# Designing a two-helix minibinder against riboflavin synthase

One leucine gives this site its character: it sits at the start of a target helix, where both helices of the starting binder meet it with hydrophobic side chains. The target is riboflavin synthase from Gammaproteobacteria, and the binder is a 66-residue minibinder.

Target sequence: MFTGIIQKVGKIENITPKQGDVRLTIHTADWDLSDVALGDSICVNGVCLTAVELHTKAFVADVSSETLQMTILGDAVVGTRVNLEKALRLSDRLGGHIVSGHVDGVGHVTERYQEARSWRFVIREPKELARYIAPKGSITINGVSLTVNSVNDDQFDVNIVPHTLQCTTMNDLEVGTAVNLEIDLLARYLEKLLTSSDNSDYGVSKDLLQKSGFWK

Starting binder sequence: NPEEEWRKIFEELLEEANELYDEFQEKFDEGVETKGLSPEEAEEYFEELMEEFQRELARIVKERLQ

Folding the sequences together gives this model.
């Protein structure tokens, strides 16, 4: 579980093919990994990955072929900068919103412009995600928790303050750039509640809510 | 228009869900800070509060659809 509050911008240092999967080495610079154990989860551009090796200034994670197909990690190259967040420890304060680290789709930047001291980014989402994206709702873009400002057809926009631009990869995004999107788990859960009362899958939906839970 | 009506209901409920989540978050943070919870106790408290949140949200949705 994650919050979408980025802790470090890392860099892909090595990509090694592994029978359809890849093994990523991610350079972490001065990010303290002493509280990370092998098998811990680290969110990389919104993708939950398992640390299989830990080094002083890097970690190694395996990325499945499915994850490569469904996320922008499939297009990553050596030198690609990535947003990093350690898995939430419940002894810490919560922040942002609930982020699973499961990418729901890939969107594209259609506009970027400055608005006072902040920057506005307009994103075109896949059609199937539109129903979950609403004004004042949360969205995760490349692992960054952001508030939806407005929605127009298949596009939404976010306002990004200077601190977020400086501390994440958001400032690297240009018109045409692909981004990982994770919809708000509250929006998905809310849809399941609404659908359960009006749908023939009512019994299945109840079982799914109990077992999958949006906190797992 | 049914689709516009559904969309409005969804957006209103999502706003209520976010407000309810903010209350959950504040309650959890206060509990961790004031109760001196161990990591295991904090995990149990989180699960307890999350179950309460889910029950309350389900109740709100049910009432809105009636």
């Amino acid at each position: 579980m994650f919050t979408g509050i980025i802790q470090k911008v890392g860099k892909i240092e090595n990509i090694t093919p592994k029978q359809g999967d890849v093994r990523l080495t991610i350079h972490t610079a001065d990010w303290d990994l002493s509280d990370v154990a092998l098998g811990d989860s680290i969110c990389v551009n919104g993708v939950c990955l398992t640390a299989v090796e830990l080094h002083t200034k890097a970690f190694v994670a395996d990325v499945s072929s499915e994850t490569l197909q469904m996320t922008i990690l499939g297009d990553a190259v050596v030198g690609t900068r990535v947003n990093l967040e350690k898995a939430l420890r419940l002894s810490d304060r919560l922040g942002g919103h609930i982020v699973s680290g499961h990418v729901d789709g890939v969107g594209h930047v259609t506009e970027r412009y400055q608005e006072a001291r902040s920057w506005r980014f307009v994103i075109r989402e896949p059609k199937e995600l539109a129903r979950y994206i609403a004004p004042k709702g949360s969205i995760t873009i490349n692992g960054v928790s952001l508030t939806v400002n407005s929605v127009n057809d298949d596009q939404f926009d976010v306002n990004i303050v200077p601190h977020t631009l400086q501390c994440t990869t958001m400032n690297d995004l240009e018109v045409g750039t692909a981004v990982n999107l994770e919809i708000d788990l509250l929006a998905r859960y809310l849809e399941k509640l609404l659908t359960s009362s009006d749908n023939s899958d009512y019994g299945v939906s109840k079982d799914l809510l109990q077992k999958s839970g949006f906190w797992k | 228009n049914p689709e516009e009506e559904w969309r409005k209901i969804f957006e209103e409920l999502l706003e209520e869900a976010n407000e309810l989540y903010d209350e959950f978050q504040e309650k959890f943070d206060e509990g961790v800070e004031t109760k001196g919870l161990s990591p295991e106790e904090a995990e149990e408290y989180f699960e307890e509060l999350m179950e309460e949140f889910q029950r309350e949200l389900a109740r709100i949705v049910k009432e809105r659809l009636q």

All structures and binding effects here are computed rather than measured, each outcome reflecting how a structure prediction model judges the interface.

That leucine is target L186. With A187, Y189, L190, L193 and L194, it forms a largely hydrophobic helical face. A target loop carrying L90, R93 and L94 offers a second patch, and target K136 and D184 provide charged groups near L186. A script chooses the mutations and applies them to the incumbent, the best design so far.

## Design 1: L14->V, V32->L, V61->I, L65->S

Predicted affinity decreases sharply with these mutations, so the starting design remains the incumbent. In it, binder L14 rests against target L186 and A187, while binder V61 and L65 share target L194. Binder V32 only grazes the loop. The mutant cannot be placed reliably, so its contacts are unknown. Shortening L14 may leave a gap, but no mutation can be singled out.

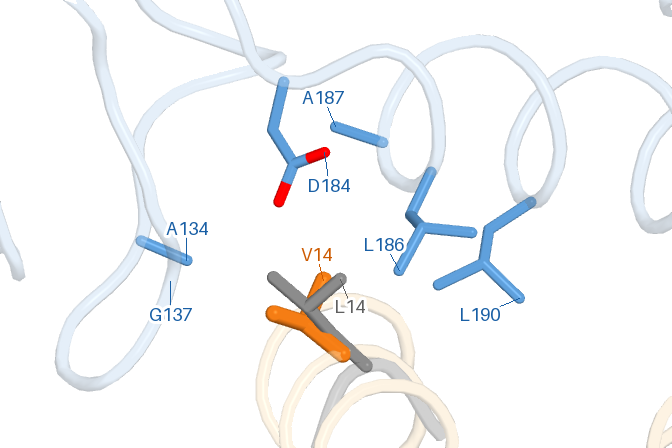
Binder L14->V near target L186, A187 and L190, with the old side chain gray, the new one orange and target residues blue. These views use one predicted model apiece and draw its polar contacts as dashes; a bond that most other predictions lack is treated as absent in the text.

## Design 2: V61->Y

V61->Y alone causes a large decrease in predicted affinity and is discarded. The valine, late in helix 2, lies against target L193 and L194. With tyrosine, no dependable binding arrangement emerges. A likely inference is that a bulky ring with a polar tip does not fit where a compact aliphatic group does.

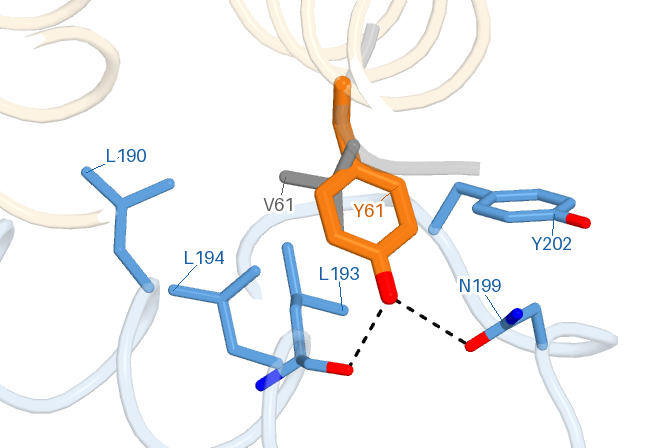
Binder V61->Y beside target L190, L193 and L194.

## Design 3: D29->E, E33->Y, E43->K, F53->V

Predicted affinity decreases steeply, and the incumbent stays. Binder E29 preserves the aspartate's salt bridge to target R93 and its hydrogen bond to the L94 backbone. The other new side chains lose their target partners: R93 for position 33, L90 for 43 and L186 for 53. The binder also shifts, and its R7 gives up hydrogen bonds to the target backbone. Weakening both patches at once plausibly explains the result.

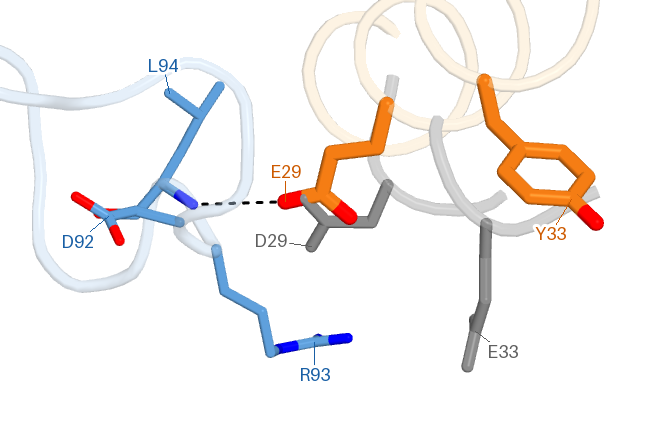
Binder D29->E and E33->Y beside target D92, R93 and L94.

## Design 4: N18->H

With N18->H, predicted affinity increases, making this design the incumbent. The asparagine in helix 1 only brushes target K136, G137, D184 and L186. Histidine hydrogen-bonds to D184 and packs against L186. Its ring offers both polar nitrogens and a flat surface, which seems to suit a spot where a carboxylate adjoins a leucine. Nearby, binder L14 and E15 gain packing on target G137 and K136, although binder R7 and Q25 lose some hydrogen bonding.

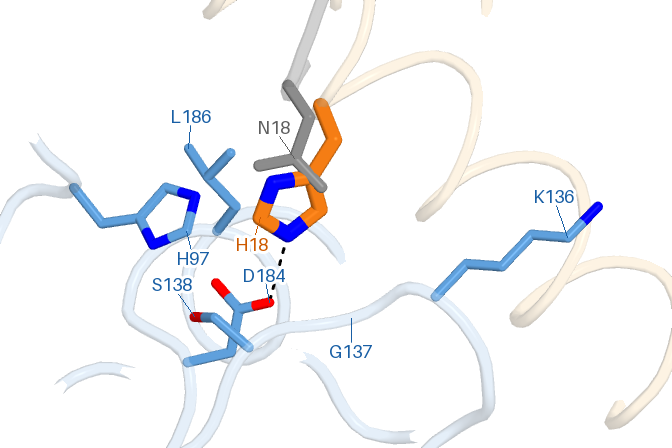
Binder N18->H among target K136, G137, D184 and L186.

## Design 5: E15->D, E51->Q, V61->I, L65->F

This set decreases predicted affinity greatly and is not kept. Binder E15 forms a salt bridge with target K136, which the shorter aspartate hardly reaches. Position 51 has no stable contact in either form. Binder I61 meets target L190 and L193 instead of L193 and L194, while F65 stays on L194. Binder Q54 also leaves target Y189. Lost reach at 15 or crowding at the end of helix 2 could be responsible.

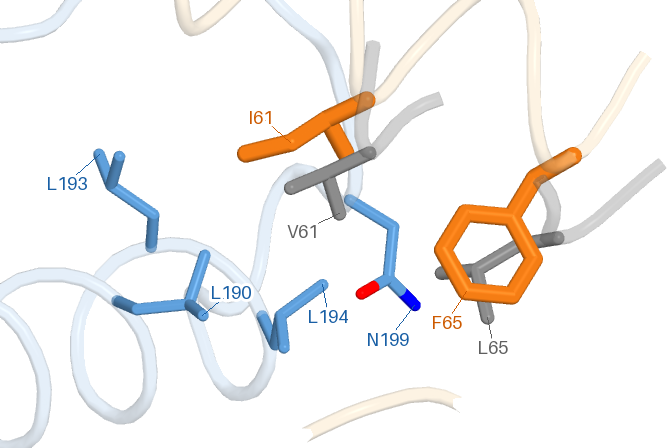
Binder V61->I and L65->F near target L190, L193 and L194.

## Design 6: W6->Y, I9->L, D29->N, Q54->M

Predicted affinity increases, and all four mutations join H18 in the new incumbent. Binder Q54 packs against target Y189. Methionine keeps that contact, adds a backbone hydrogen bond to it, and reaches target S205 and L209, as a flexible nonpolar chain is well suited to do. Binder Y6 still covers target L194, which L9 just grazes. Binder N29 gives up the salt bridge to target R93 but retains packing and the hydrogen bond to the L94 backbone.

Elsewhere, binder F46 gains target F214 and binder A58 gains target L193. Methionine is an attractive explanation, but its contribution is not isolated.

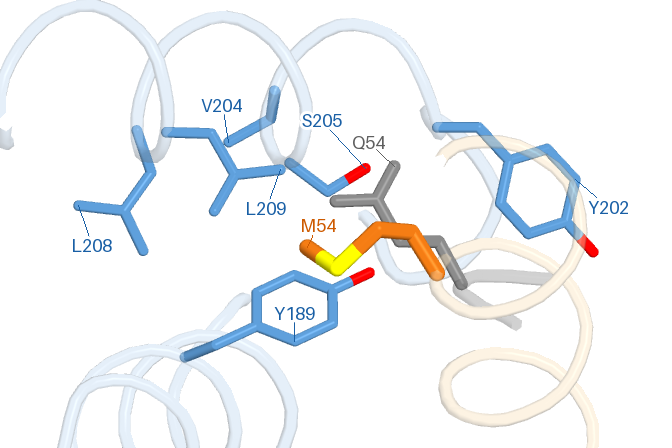
Binder Q54->M among target Y189, S205 and L209.

## Design 7: F46->V

F46->V decreases predicted affinity, so phenylalanine stays. From helix 2, its ring spans target M1, L90, L94 and F214, whereas valine reaches only L90. Both side chains are hydrophobic, which suggests that this position also needs enough size to bridge separate parts of the target.

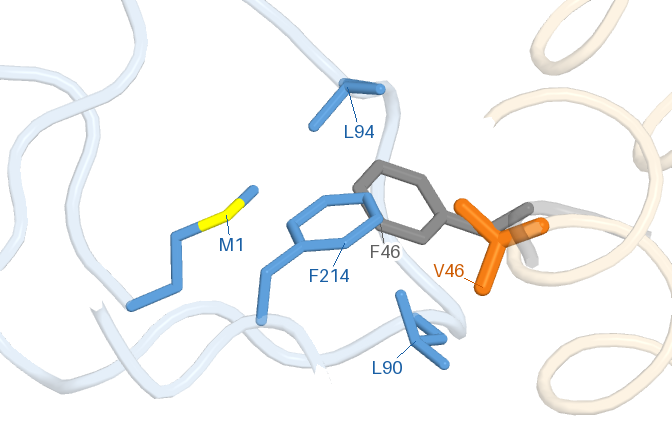
Binder F46->V among target M1, L90, L94 and F214.

## Design 8: P39->Q

Predicted affinity is essentially unchanged by P39->Q, and the incumbent stands. The proline, early in helix 2, makes no lasting target contact, and glutamine merely skims target R89 and S91. The position appears too peripheral for this exchange to matter.

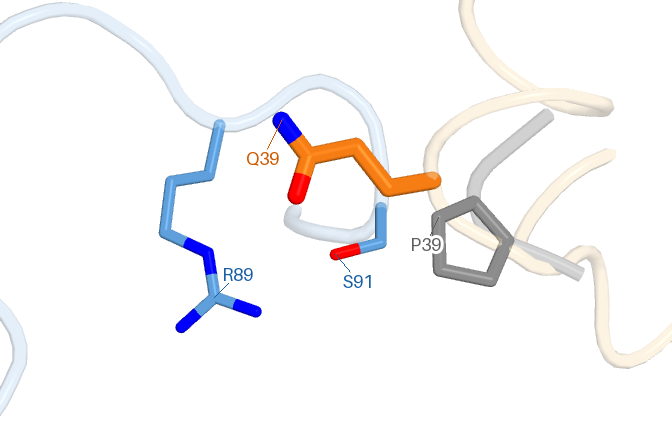
Binder P39->Q near target R89 and S91.

## Design 9: L65->K

L65->K leaves predicted affinity about level and is not adopted. Like leucine, lysine lies against target L194, and it adds hydrogen bonds to the backbone of target L193 and S196. Its hydrocarbon stem probably substitutes for leucine, while hydrogen bonds near the binder's end may gain little over those with water.

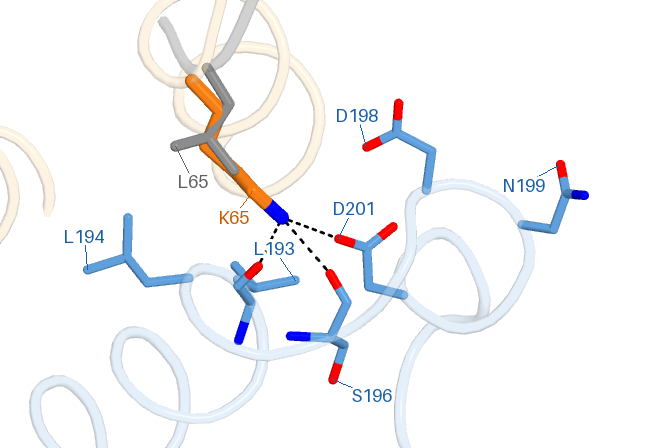
Binder L65->K beside target L193, L194 and S196.

## Design 10: L13->P, E15->D, A42->T, E51->Q

A large decrease in predicted affinity follows, and the set is dropped. Binder L13 touches target L190 and L194, but proline keeps only L190. Proline also lacks the amide hydrogen needed within a helix, so it may distort helix 1. Binder D15 loses the salt bridge to target K136, and Q51 loses the one that E51 makes to target K206 in this incumbent. Binder T42 gains packing on target L90, evidently too little to compensate.

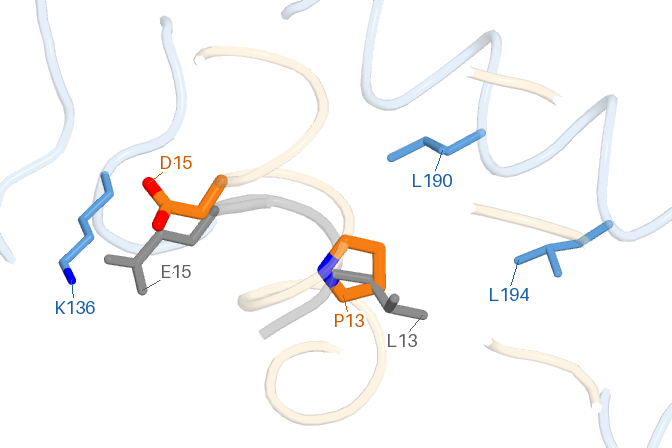
Binder L13->P and E15->D near target K136, L190 and L194.

## Design 11: L57->F

With L57->F, predicted affinity holds roughly steady, so leucine is retained. Leucine contacts target Y189, and the ring extends to L190 and L193 as well. Meanwhile binder F10 and L13 lose target L194. The larger side chain may simply redistribute packing between the binder's helices.

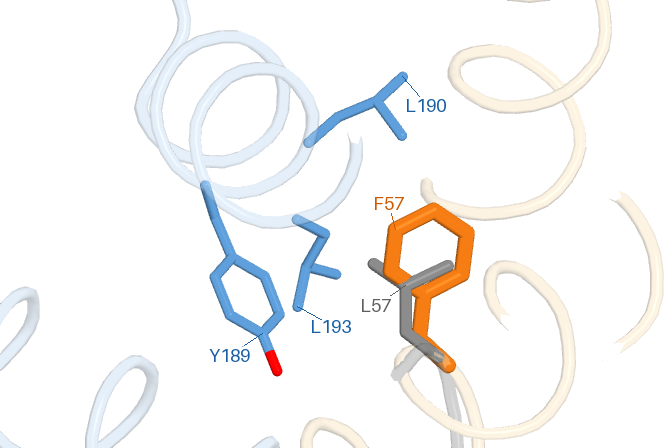
Binder L57->F beside target Y189, L190 and L193.

## Design 12: E47->M, M54->L, R55->F, L57->K

These helix 2 mutations sharply decrease predicted affinity, and none is kept. Binder position 47 trades target W215 for F214, and position 55 stays on target Y202. Binder L54 holds target Y189 and S205 but misses L209. Binder K57 still meets Y189, now bringing a charge to a hydrophobic face. The modest contact changes do not clearly explain so large a loss, though partly burying that charge could contribute.

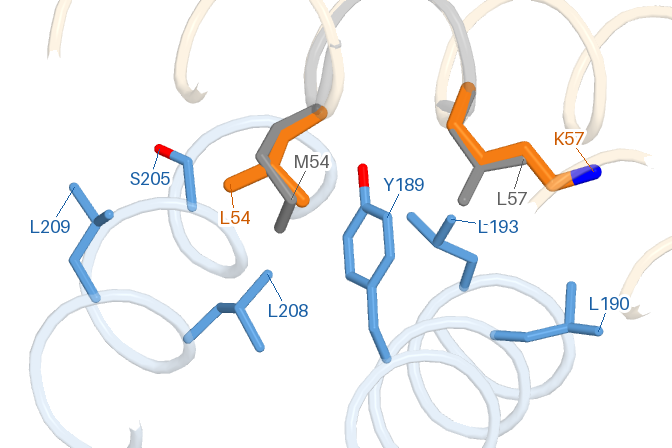
Binder M54->L and L57->K near target Y189, L193, S205 and L209.

## Design 13: E47->G

Predicted affinity scarcely moves with E47->G, and the incumbent is unchanged. Glutamate rests on target W215, whereas glycine is left with only a glancing contact. Since the whole side chain can go, that packing probably contributes little.

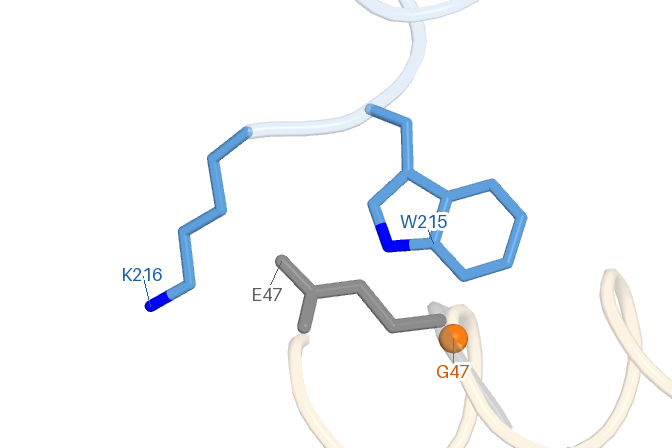
Binder E47->G near target W215 and K216.

## Design 14: E43->R, E47->N, V61->K, L65->M

Here predicted affinity decreases greatly, and the design is set aside. Binder R43 keeps target L90 but loses K216, N47 adds a hydrogen bond to target W215, and M65 nearly leaves target L194. Binder K61 retains valine's packing partners, hydrogen-bonds to the target L193 backbone and pairs with target D201. However, binder A58 loses L193, and M54 loses its backbone hydrogen bond to target Y189. The new polar contacts may not repay a poorer seating of helix 2.

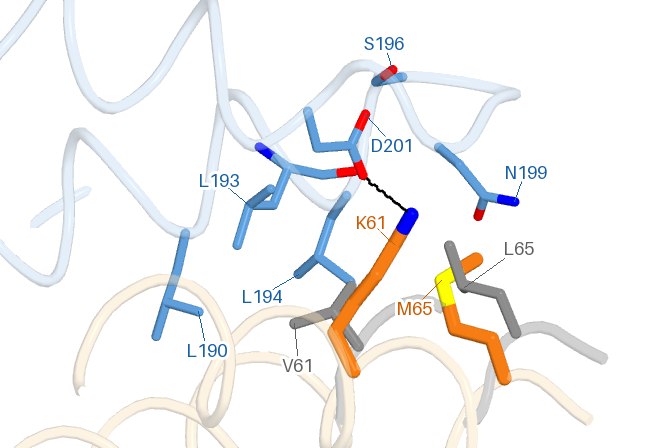
Binder V61->K and L65->M near target L193, L194 and D201.

## Design 15: E15->V

E15->V makes no appreciable difference to predicted affinity, and glutamate stays. Valine cannot form the salt bridge to target K136 but still packs against it. Binder A17 and V32 gain contacts with target L186 and D92, respectively. The charge pair thus seems replaceable, which cautions against blaming its loss alone for designs 5 and 10.

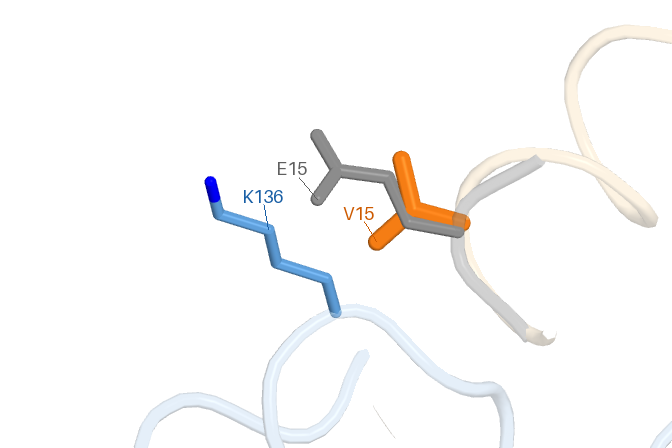
Binder E15->V beside target K136.

## Design 16: A17->L, F53->I, R55->M, L65->P

Predicted affinity decreases steeply, leaving the incumbent in place. Binder L17 packs on target L186, which alanine only brushes, but binder I53 loses the phenylalanine's contact with that same leucine. Binder M55 leaves target Y202, and P65 leaves target L194. As in design 3, a smaller branched residue at 53 fails to reach L186. This hints that the ring matters, although both designs carry other mutations.

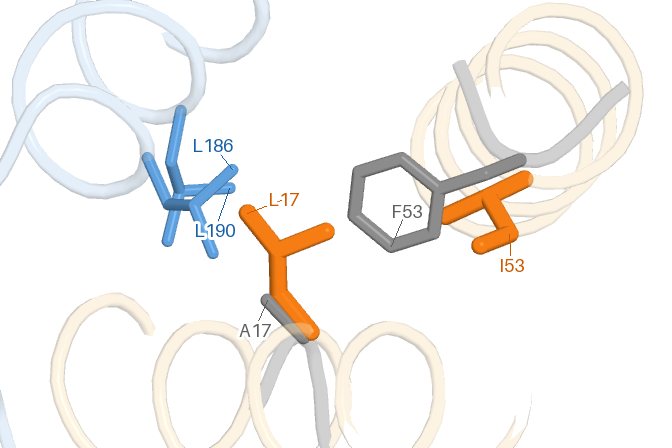
Binder A17->L and F53->I near target L186 and L190.

## The final design

Design 6 is the best overall, with predicted affinity far above that of the start. It carries W6->Y, I9->L, N18->H, D29->N and Q54->M, and its interface is modelled with confidence.

Final binder sequence: NPEEEYRKLFEELLEEAHELYDEFQEKFNEGVETKGLSPEEAEEYFEELMEEFMRELARIVKERLQ

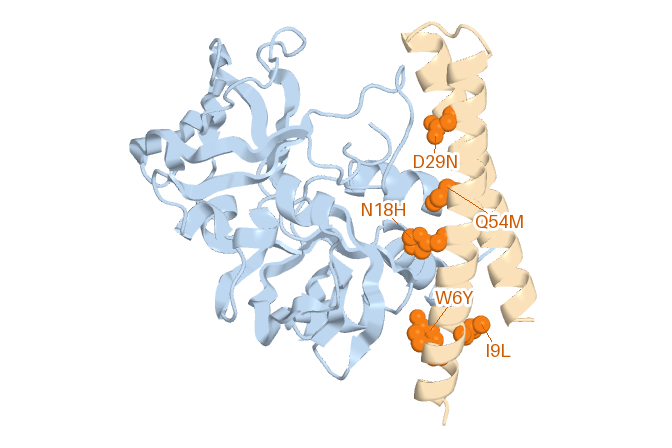
The final complex, with the target pale blue, the binder pale orange and side chains that differ from the start as orange spheres.

## What this target wants from a binder

The predictions favor hydrophobic coverage of both patches. Binder F10, L13, L14, Y21, F53, L57 and V61 cover the target helix from L186 to L194, while binder F24, F28 and F46 cover the loop leucines. Single mutations support a large ring over valine at 46, compact valine over tyrosine at 61, and histidine at 18, where it can hydrogen-bond to target D184 while packing on L186.

Methionine at 54, reaching target Y189 and L209, is favored only as part of a group. Polar binder residues R7, Q25 and N29 hydrogen-bond to the target backbone, and E33 pairs with target R93, though none is tested alone. Binder positions 15, 39, 47, 57 and 65 each tolerate the one substitution tried there alone.

With less certainty, the combined mutations argue against shrinking F53, placing proline within helix 1, or putting lysine at 57 or 61. Extra contacts alone do not ensure higher predicted affinity, so the predictions favor additions that leave the existing hydrophobic packing intact.